Shaping a helical minibinder against phage antitermination protein Q

The starting design is a 64-residue minibinder that lays two helices against its target, antitermination protein Q from Hahella (possibly just one domain of it).

Starting binder: SDDSESDEEERRRIMRKFMRIFRKLFREFRKELSAAGSGSDEELRRIMRYFLKYFMQSFKSFFN

Target: MTDSILLDVTRDWLVRYGRWVRAGGVLPRFERVETCLDDYDGSELLTDDQALIVDKALALLSRVQPFEGKAIKWAYIDRREIRVIARDLGRSYGAARELLRMGECIMSGLLQPHLPTHLLVDRVRNGR

Backbone model:
């Protein structure tokens, strides 16, 4: 049973979205993009269209659930650890972990139409 | 035991929170459909079923 496939793919897109946000603001992208591509296995950078899909979904999450939205931004764009997020929110470690998990789950629902989850599901079905 | 009851209460609490969030998101989707001039009951029910399905899949993964 692979009930977590959607969440795993969602987290991957959130990591790649964070890279897209950080890369767009600071460094010469053509040189840093080439270096980043050499540094990680099979991960693709999000296209601008894919990143905008995530950005719109995250904006909706943030409008409806501000603390979950903030946790996602801090975890995936700023790459803060859960204990730092907890401190910055003024909440317990457990509460911050819950906010982040809830945010990830909501994002999986919002992004599902755009994710290549069929590849992961097909691999499980065809993996014999 | 108290641990079993506590876990079940936690699961119900999280499920209620998901359902509240789902209702908020459903209202946002309904607004978008109305603005686009498509809001048939059948289309709305289809979107609601898909959205709830993905929330339930995510809920199962929440504790991983």

The binder's first helix runs from the target's Glu98 and Met102 to its Leu60 and Val64. The second covers the target's Cys105 to Gln112 and reaches its Leu6 and Leu7. All structures here are modeled, so every effect on binding is a prediction, not a measurement. Replacements are made in the binder, each time on the best design so far, called the template.

Problem. Binder Phe18 rests on target Met102 and Cys105, Ile21 on target Gln65 and Ile106, Lys24 on target Val64 and Gln65, and Phe55 on target Ile106 and Gly109. Is predicted binding lost with F18Y+I21V+K24R+F55I?

Solution. Yes, it declines sharply, and no reliable complex emerges. Three hydrophobic contacts change at once, which may spoil the fit, but no single replacement can be blamed.

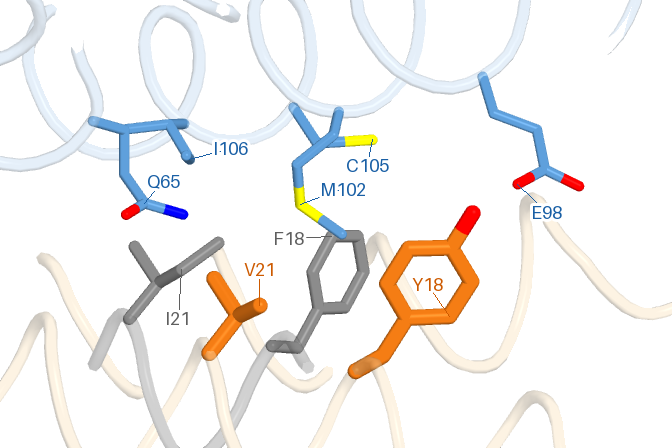
I21V and F18Y near target Gln65, Met102, Cys105 and Ile106, with old side chains gray, new ones orange and target residues blue. The close-ups each come from a single predicted structure, whose polar contacts are dashed; the text follows the consensus of the predictions, so the two can differ.

Problem. Phe51, in the binder's second helix, lies against target Gly109 and Leu110. Does F51Y improve predicted binding?

Solution. Yes, and this design becomes the template. Tyr51 meets target Pro113, while binder Phe55 picks up target Leu110. Aromatic rings pack well against proline, which plausibly explains the gain.

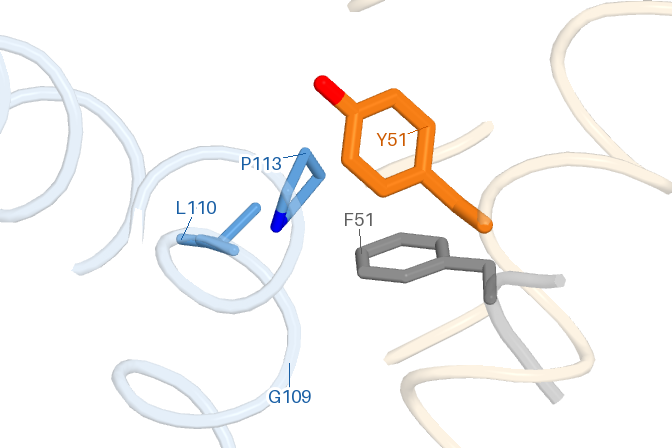
F51Y beside target Gly109, Leu110 and Pro113.

Problem. Binder Leu25 touches target Leu60 and Val64, Lys60 touches target Asp3, and Phe62 covers target Arg101, Met102 and Cys105. Would discarding L25Q+K60Y+F62L mean missing a better predicted binder?

Solution. No, it fares far worse, with no trustworthy placement. A polar glutamine on a greasy patch and the loss of a ring at 62 are both suspects.

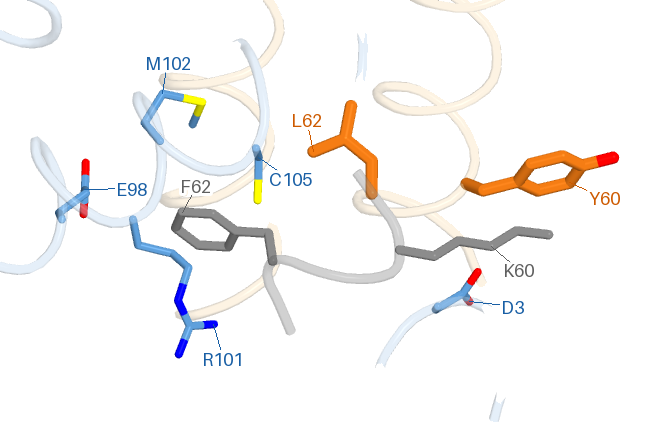
F62L and K60Y, overlaid on the template's pose, near target Asp3, Arg101, Met102 and Cys105.

Problem. Binder Arg13 pairs with target Glu98, and Glu32 grazes target Arg63. Binder Phe18 and Phe55 flank target Ile106. Where does R13L+F18L+E32D+F55Y stand in predicted binding?

Solution. Far behind the template, with its position on the target uncertain. Removing a salt bridge or bringing a hydroxyl into a nonpolar site could each contribute.

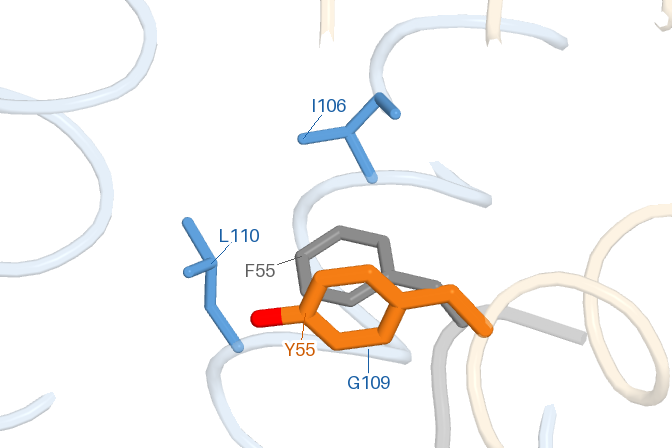
F55Y, overlaid on the template's pose, near target Ile106, Gly109 and Leu110.

Problem. Binder Leu25 sits on target Leu60 and Val64, while Gln57 and Lys60 lie near target Asp3. Judge L25F+Q57N+K60R: does predicted binding drop?

Solution. Yes, it drops. Phe25 additionally reaches target Leu61, Ile106 and Leu110, while Asn57 and Arg60 only brush target Asp3. The contacts leave the decline unexplained; touching more residues does not guarantee a better design.

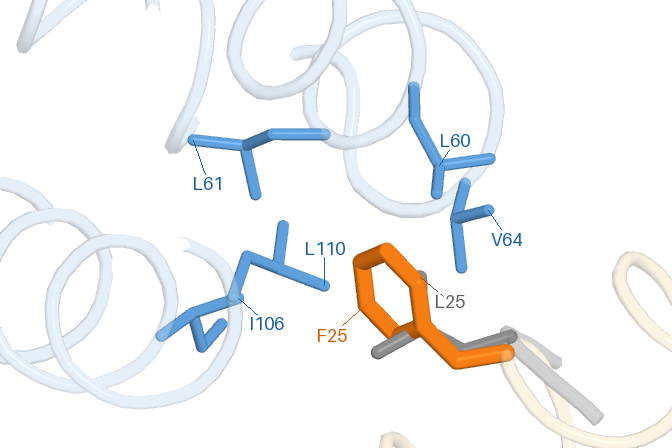
L25F among target Leu60, Leu61, Val64, Ile106 and Leu110.

Problem. Binder Leu25 and Phe55 cover neighboring hydrophobic patches, and Ser58 hydrogen-bonds to target Ser108 and the backbone of Cys105 and Gly109. Up, down or flat: predicted binding after L25M+F55I+S58A?

Solution. Down. Met25 adds target Ile106 and Ala58 keeps target Cys105 without the hydrogen bonds, but Ile55 has no lasting contact. Losing the ring's reach at 55 is a plausible cause.

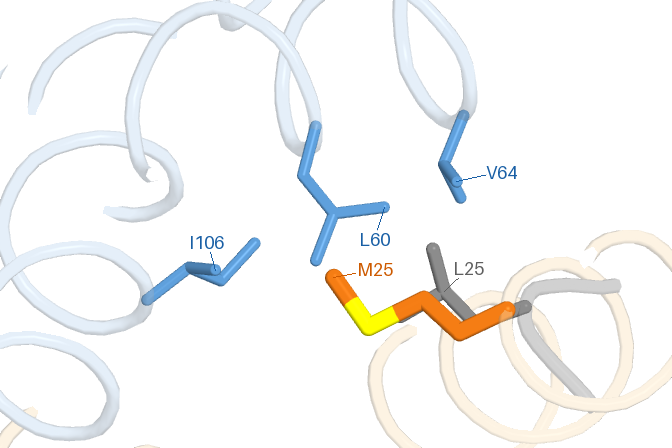
L25M near target Leu60, Val64 and Ile106, with the old binder overlaid on the new pose.

Problem. Along the binder's first helix, Ile21, Lys24, Leu25 and Phe29 together cover target Leu60, Val64, Gln65, Met102 and Ile106. Is predicted binding lost with I21T+K24Y+L25Y+F29L?

Solution. Yes, it falls steeply, and the binder finds no convincing position. Hydroxyls at 21 and 25 may be costly to bury on this largely nonpolar surface.

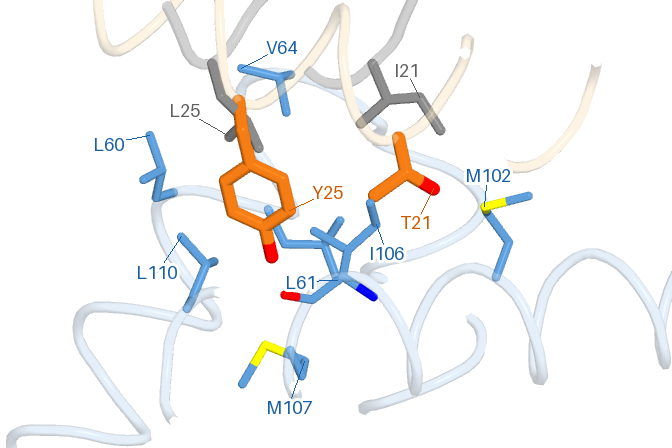
I21T and L25Y, overlaid on the template's pose, near target Leu60, Val64, Met102 and Ile106.

Problem. Binder Ile14 touches target Glu98, Phe18 touches target Met102, Cys105 and Ile106, and Gln57 skims target Asp3, Leu6 and Gln112. Does I14K+F18M+Q57N improve predicted binding?

Solution. Yes, and all three enter the template. Met18 retains only target Met102, and Lys14 and Asn57 make glancing contacts. Binder Lys17 loses its salt bridge to target Glu98, but Phe62 gains target Leu7 and Glu104, and Ser58 hydrogen-bonds to target Gln112. The second helix may be settling better, though the credit cannot be divided.

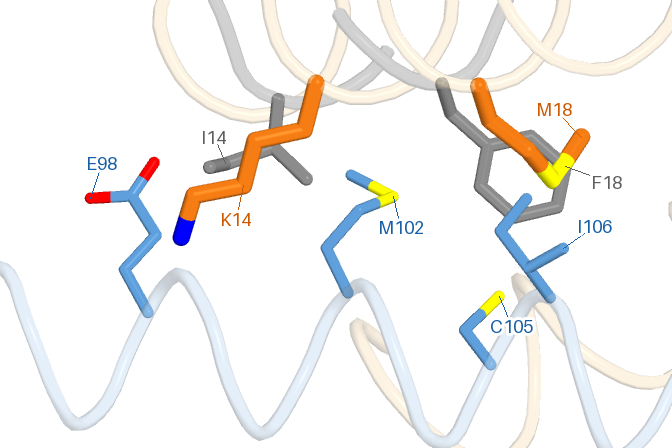
F18M and I14K near target Glu98, Met102, Cys105 and Ile106.

Problem. Binder Ile21 and Lys24 meet target Gln65. Binder Phe62 spans target Leu7, Thr10 and Arg101 to Ser108, and Phe63 covers target Arg101, Met102 and Cys105. Would discarding I21V+K24M+F62M+F63L mean missing a better predicted binder?

Solution. No, it is much weaker in the model. Val21 loses target Met102, Met24 loses the hydrogen bond to target Gln65, Met62 covers less, and Leu63 disengages. Removing both rings probably matters.

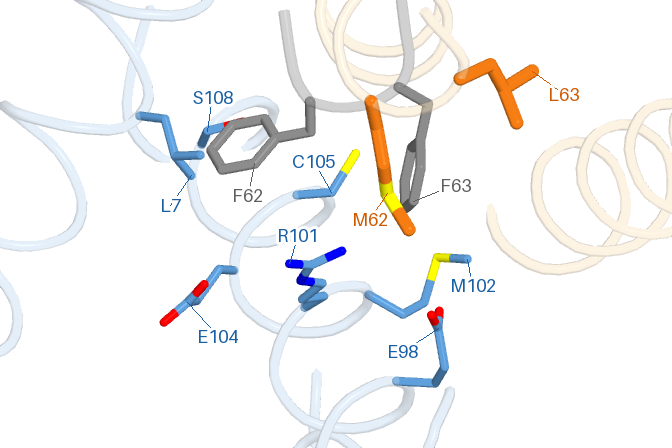
F62M and F63L near target Leu7, Arg101, Met102 and Cys105.

Problem. Binder Ser34 is off the interface. Ser58 hydrogen-bonds to target Ser108, Gly109 and Gln112, Ser61 to the target's Asp3 backbone, and Phe62 lies between target Leu7 and Cys105. Where does S34R+S58A+S61I+F62Y stand in predicted binding?

Solution. Ahead, making it the new template. Ile61 packs against target Leu6 and Leu7, Tyr62 keeps most of the old ring's contacts, and Ala58 sits on target Cys105. Arg34 stays clear, and binder Asn57 now hydrogen-bonds to target Gln112. Added hydrophobic packing may outweigh the lost serine bonds.

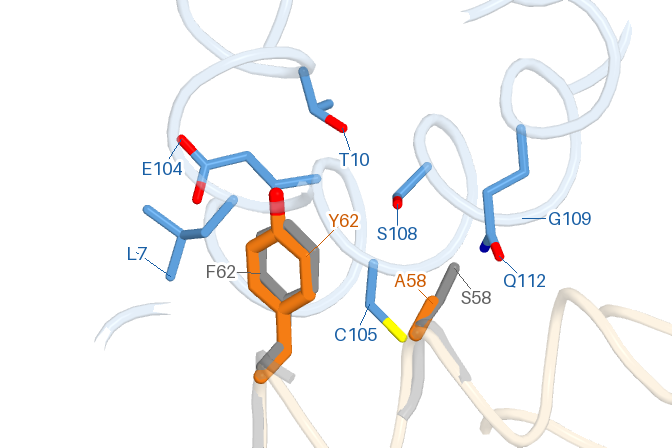
F62Y and S58A near target Leu7, Glu104, Cys105, Ser108 and Gln112.

Problem. Binder Phe63, near the chain's end, rests on target Arg101, Met102 and Cys105. Judge F63L: does predicted binding drop?

Solution. Yes, heavily. Leu63 makes no stable contact, and neighboring Tyr62 trades target Leu7 and Glu104 for Glu98. This lone replacement isolates Phe63, whose ring appears both to fill its site and to keep Tyr62 in place.

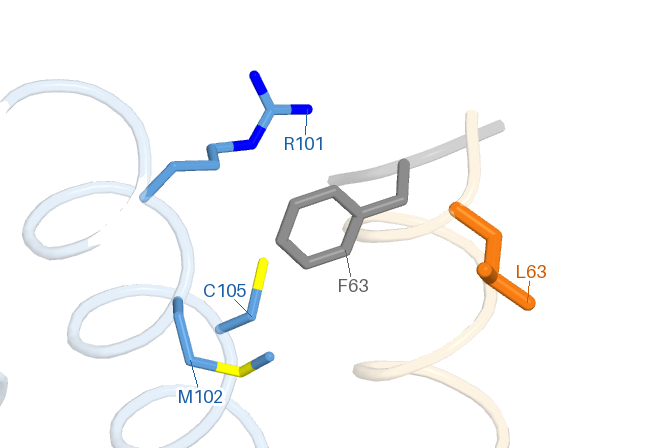
F63L beside target Arg101, Met102 and Cys105.

Problem. Binder Tyr54 covers target Gly109, Gln112 and Pro113, while Ala58, Ile61 and Tyr62 line target Cys105, Leu6 and Leu7. Up, down or flat: predicted binding after Y54S+A58Q+I61Y+Y62W?

Solution. Far down, with no dependable bound arrangement. One ring disappears while three close-packed side chains grow, so both a gap and crowding are possible.

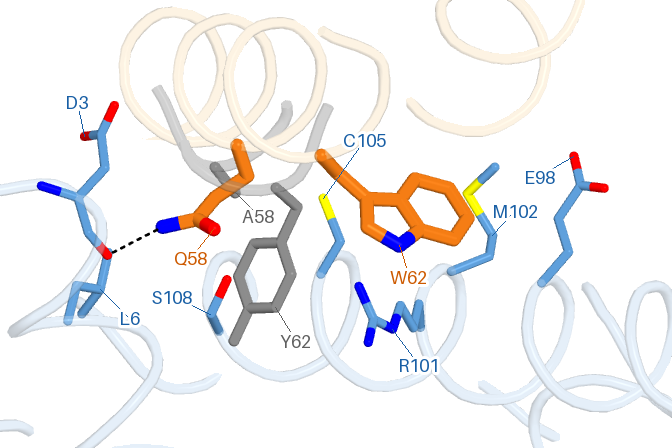
Y62W and A58Q near target Leu6, Arg101, Cys105 and Ser108.

Problem. Binder Lys24 hydrogen-bonds to target Gln65, Asn57 does so to target Gln112, and Ile61 touches target Leu6 and Leu7. Is predicted binding lost with K24R+N57I+I61L?

Solution. Yes, by a wide margin, and the binder shifts on the target. Arg24 preserves lysine's contacts, but Ile57 and Leu61 meet target Asp3, giving up Gln112 and Leu6 respectively. Those two replacements seem the likelier causes.

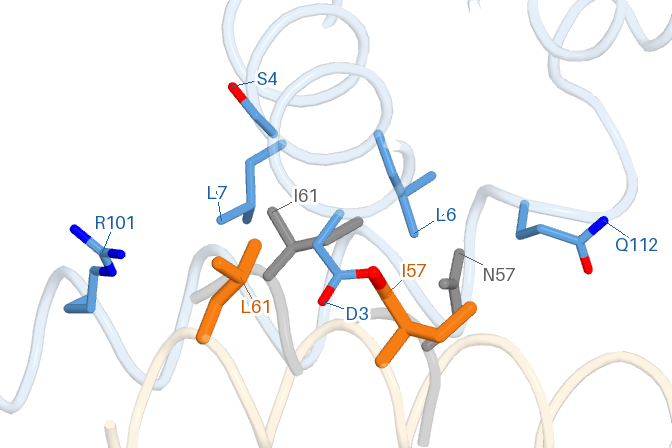
I61L and N57I near target Asp3, Leu6, Leu7 and Gln112.

Problem. Leu52, in the binder's second helix, makes no persistent target contact. Does L52H improve predicted binding?

Solution. No, it is about the same, and the template keeps leucine. His52 also stays off the target, which likely explains the tolerance.

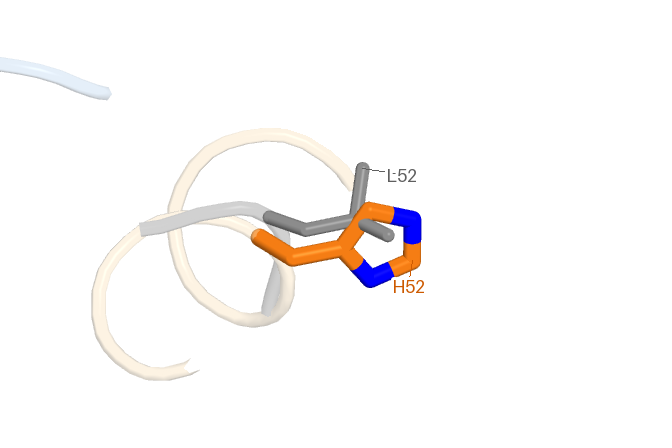
L52H, with no target residue near enough to draw.

Problem. Binder Lys24 meets target Val64 and Gln65, Glu32 forms salt bridges with target Lys56 and Arg63, and Tyr54 covers target Gly109, Gln112 and Pro113. Would discarding K24R+E32D+Y54A mean missing a better predicted binder?

Solution. No, it falls far behind. Arg24 adds a hydrogen bond to the target's Val64 backbone, but the shorter Asp32 loses target Lys56, and Ala54 retains only target Gln112. The missing ring and salt bridge probably outweigh the extra bond.

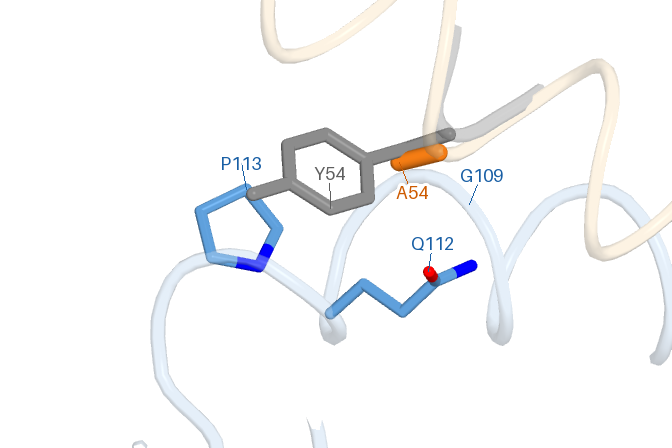
Y54A beside target Gly109, Gln112 and Pro113.

Problem. Binder Lys24 and Leu25 share target Val64, Tyr51 touches target Leu110 and Pro113, and Tyr62 contacts target Leu7, Arg101 and Cys105, among others. Where does K24D+L25F+Y51H+Y62R stand in predicted binding?

Solution. Far behind, without a credible docked position. Arg62 would bring positive charge near target Arg101, and Asp24 may be too short for target Gln65, but neither is tested alone.

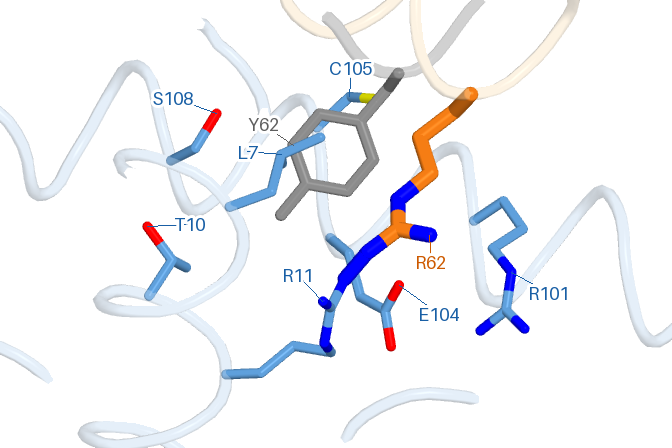
Y62R near target Leu7, Arg101, Glu104 and Cys105.

The best design carries I14K+F18M+S34R+F51Y+Q57N+S58A+S61I+F62Y. It has a confidently modeled interface and is predicted to bind far better than the start.

Best design: SDDSESDEEERRRKMRKMMRIFRKLFREFRKELRAAGSGSDEELRRIMRYYLKYFMNAFKIYFN

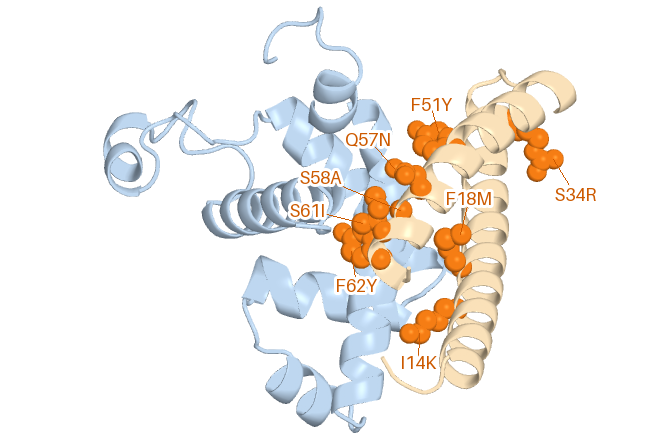
The whole final complex, with the target pale blue, the binder pale orange and side chains that differ from the start as orange spheres.

For this target, the predictions favor an aromatic-rich second helix. The clearest evidence supports binder Phe63 on target Arg101, Met102 and Cys105, and binder Tyr51 by target Pro113. Grouped replacements also suggest keeping Tyr54, Phe55 and tyrosine or phenylalanine at 62, with a small residue at 58, Asn57 for target Gln112, and Ile61 for target Leu6 and Leu7.

On the first helix, the predictions favor hydrophobic Met18, Ile21 and Leu25, bordered by Lys24 for target Gln65 and by Glu28 and Glu32 for the target's basic Arg63 and Lys56. They caution against stripping away the second helix's rings and, less certainly, against bulk at 58, polar groups at 21 or 25, and enlarging Leu25 merely to add contacts.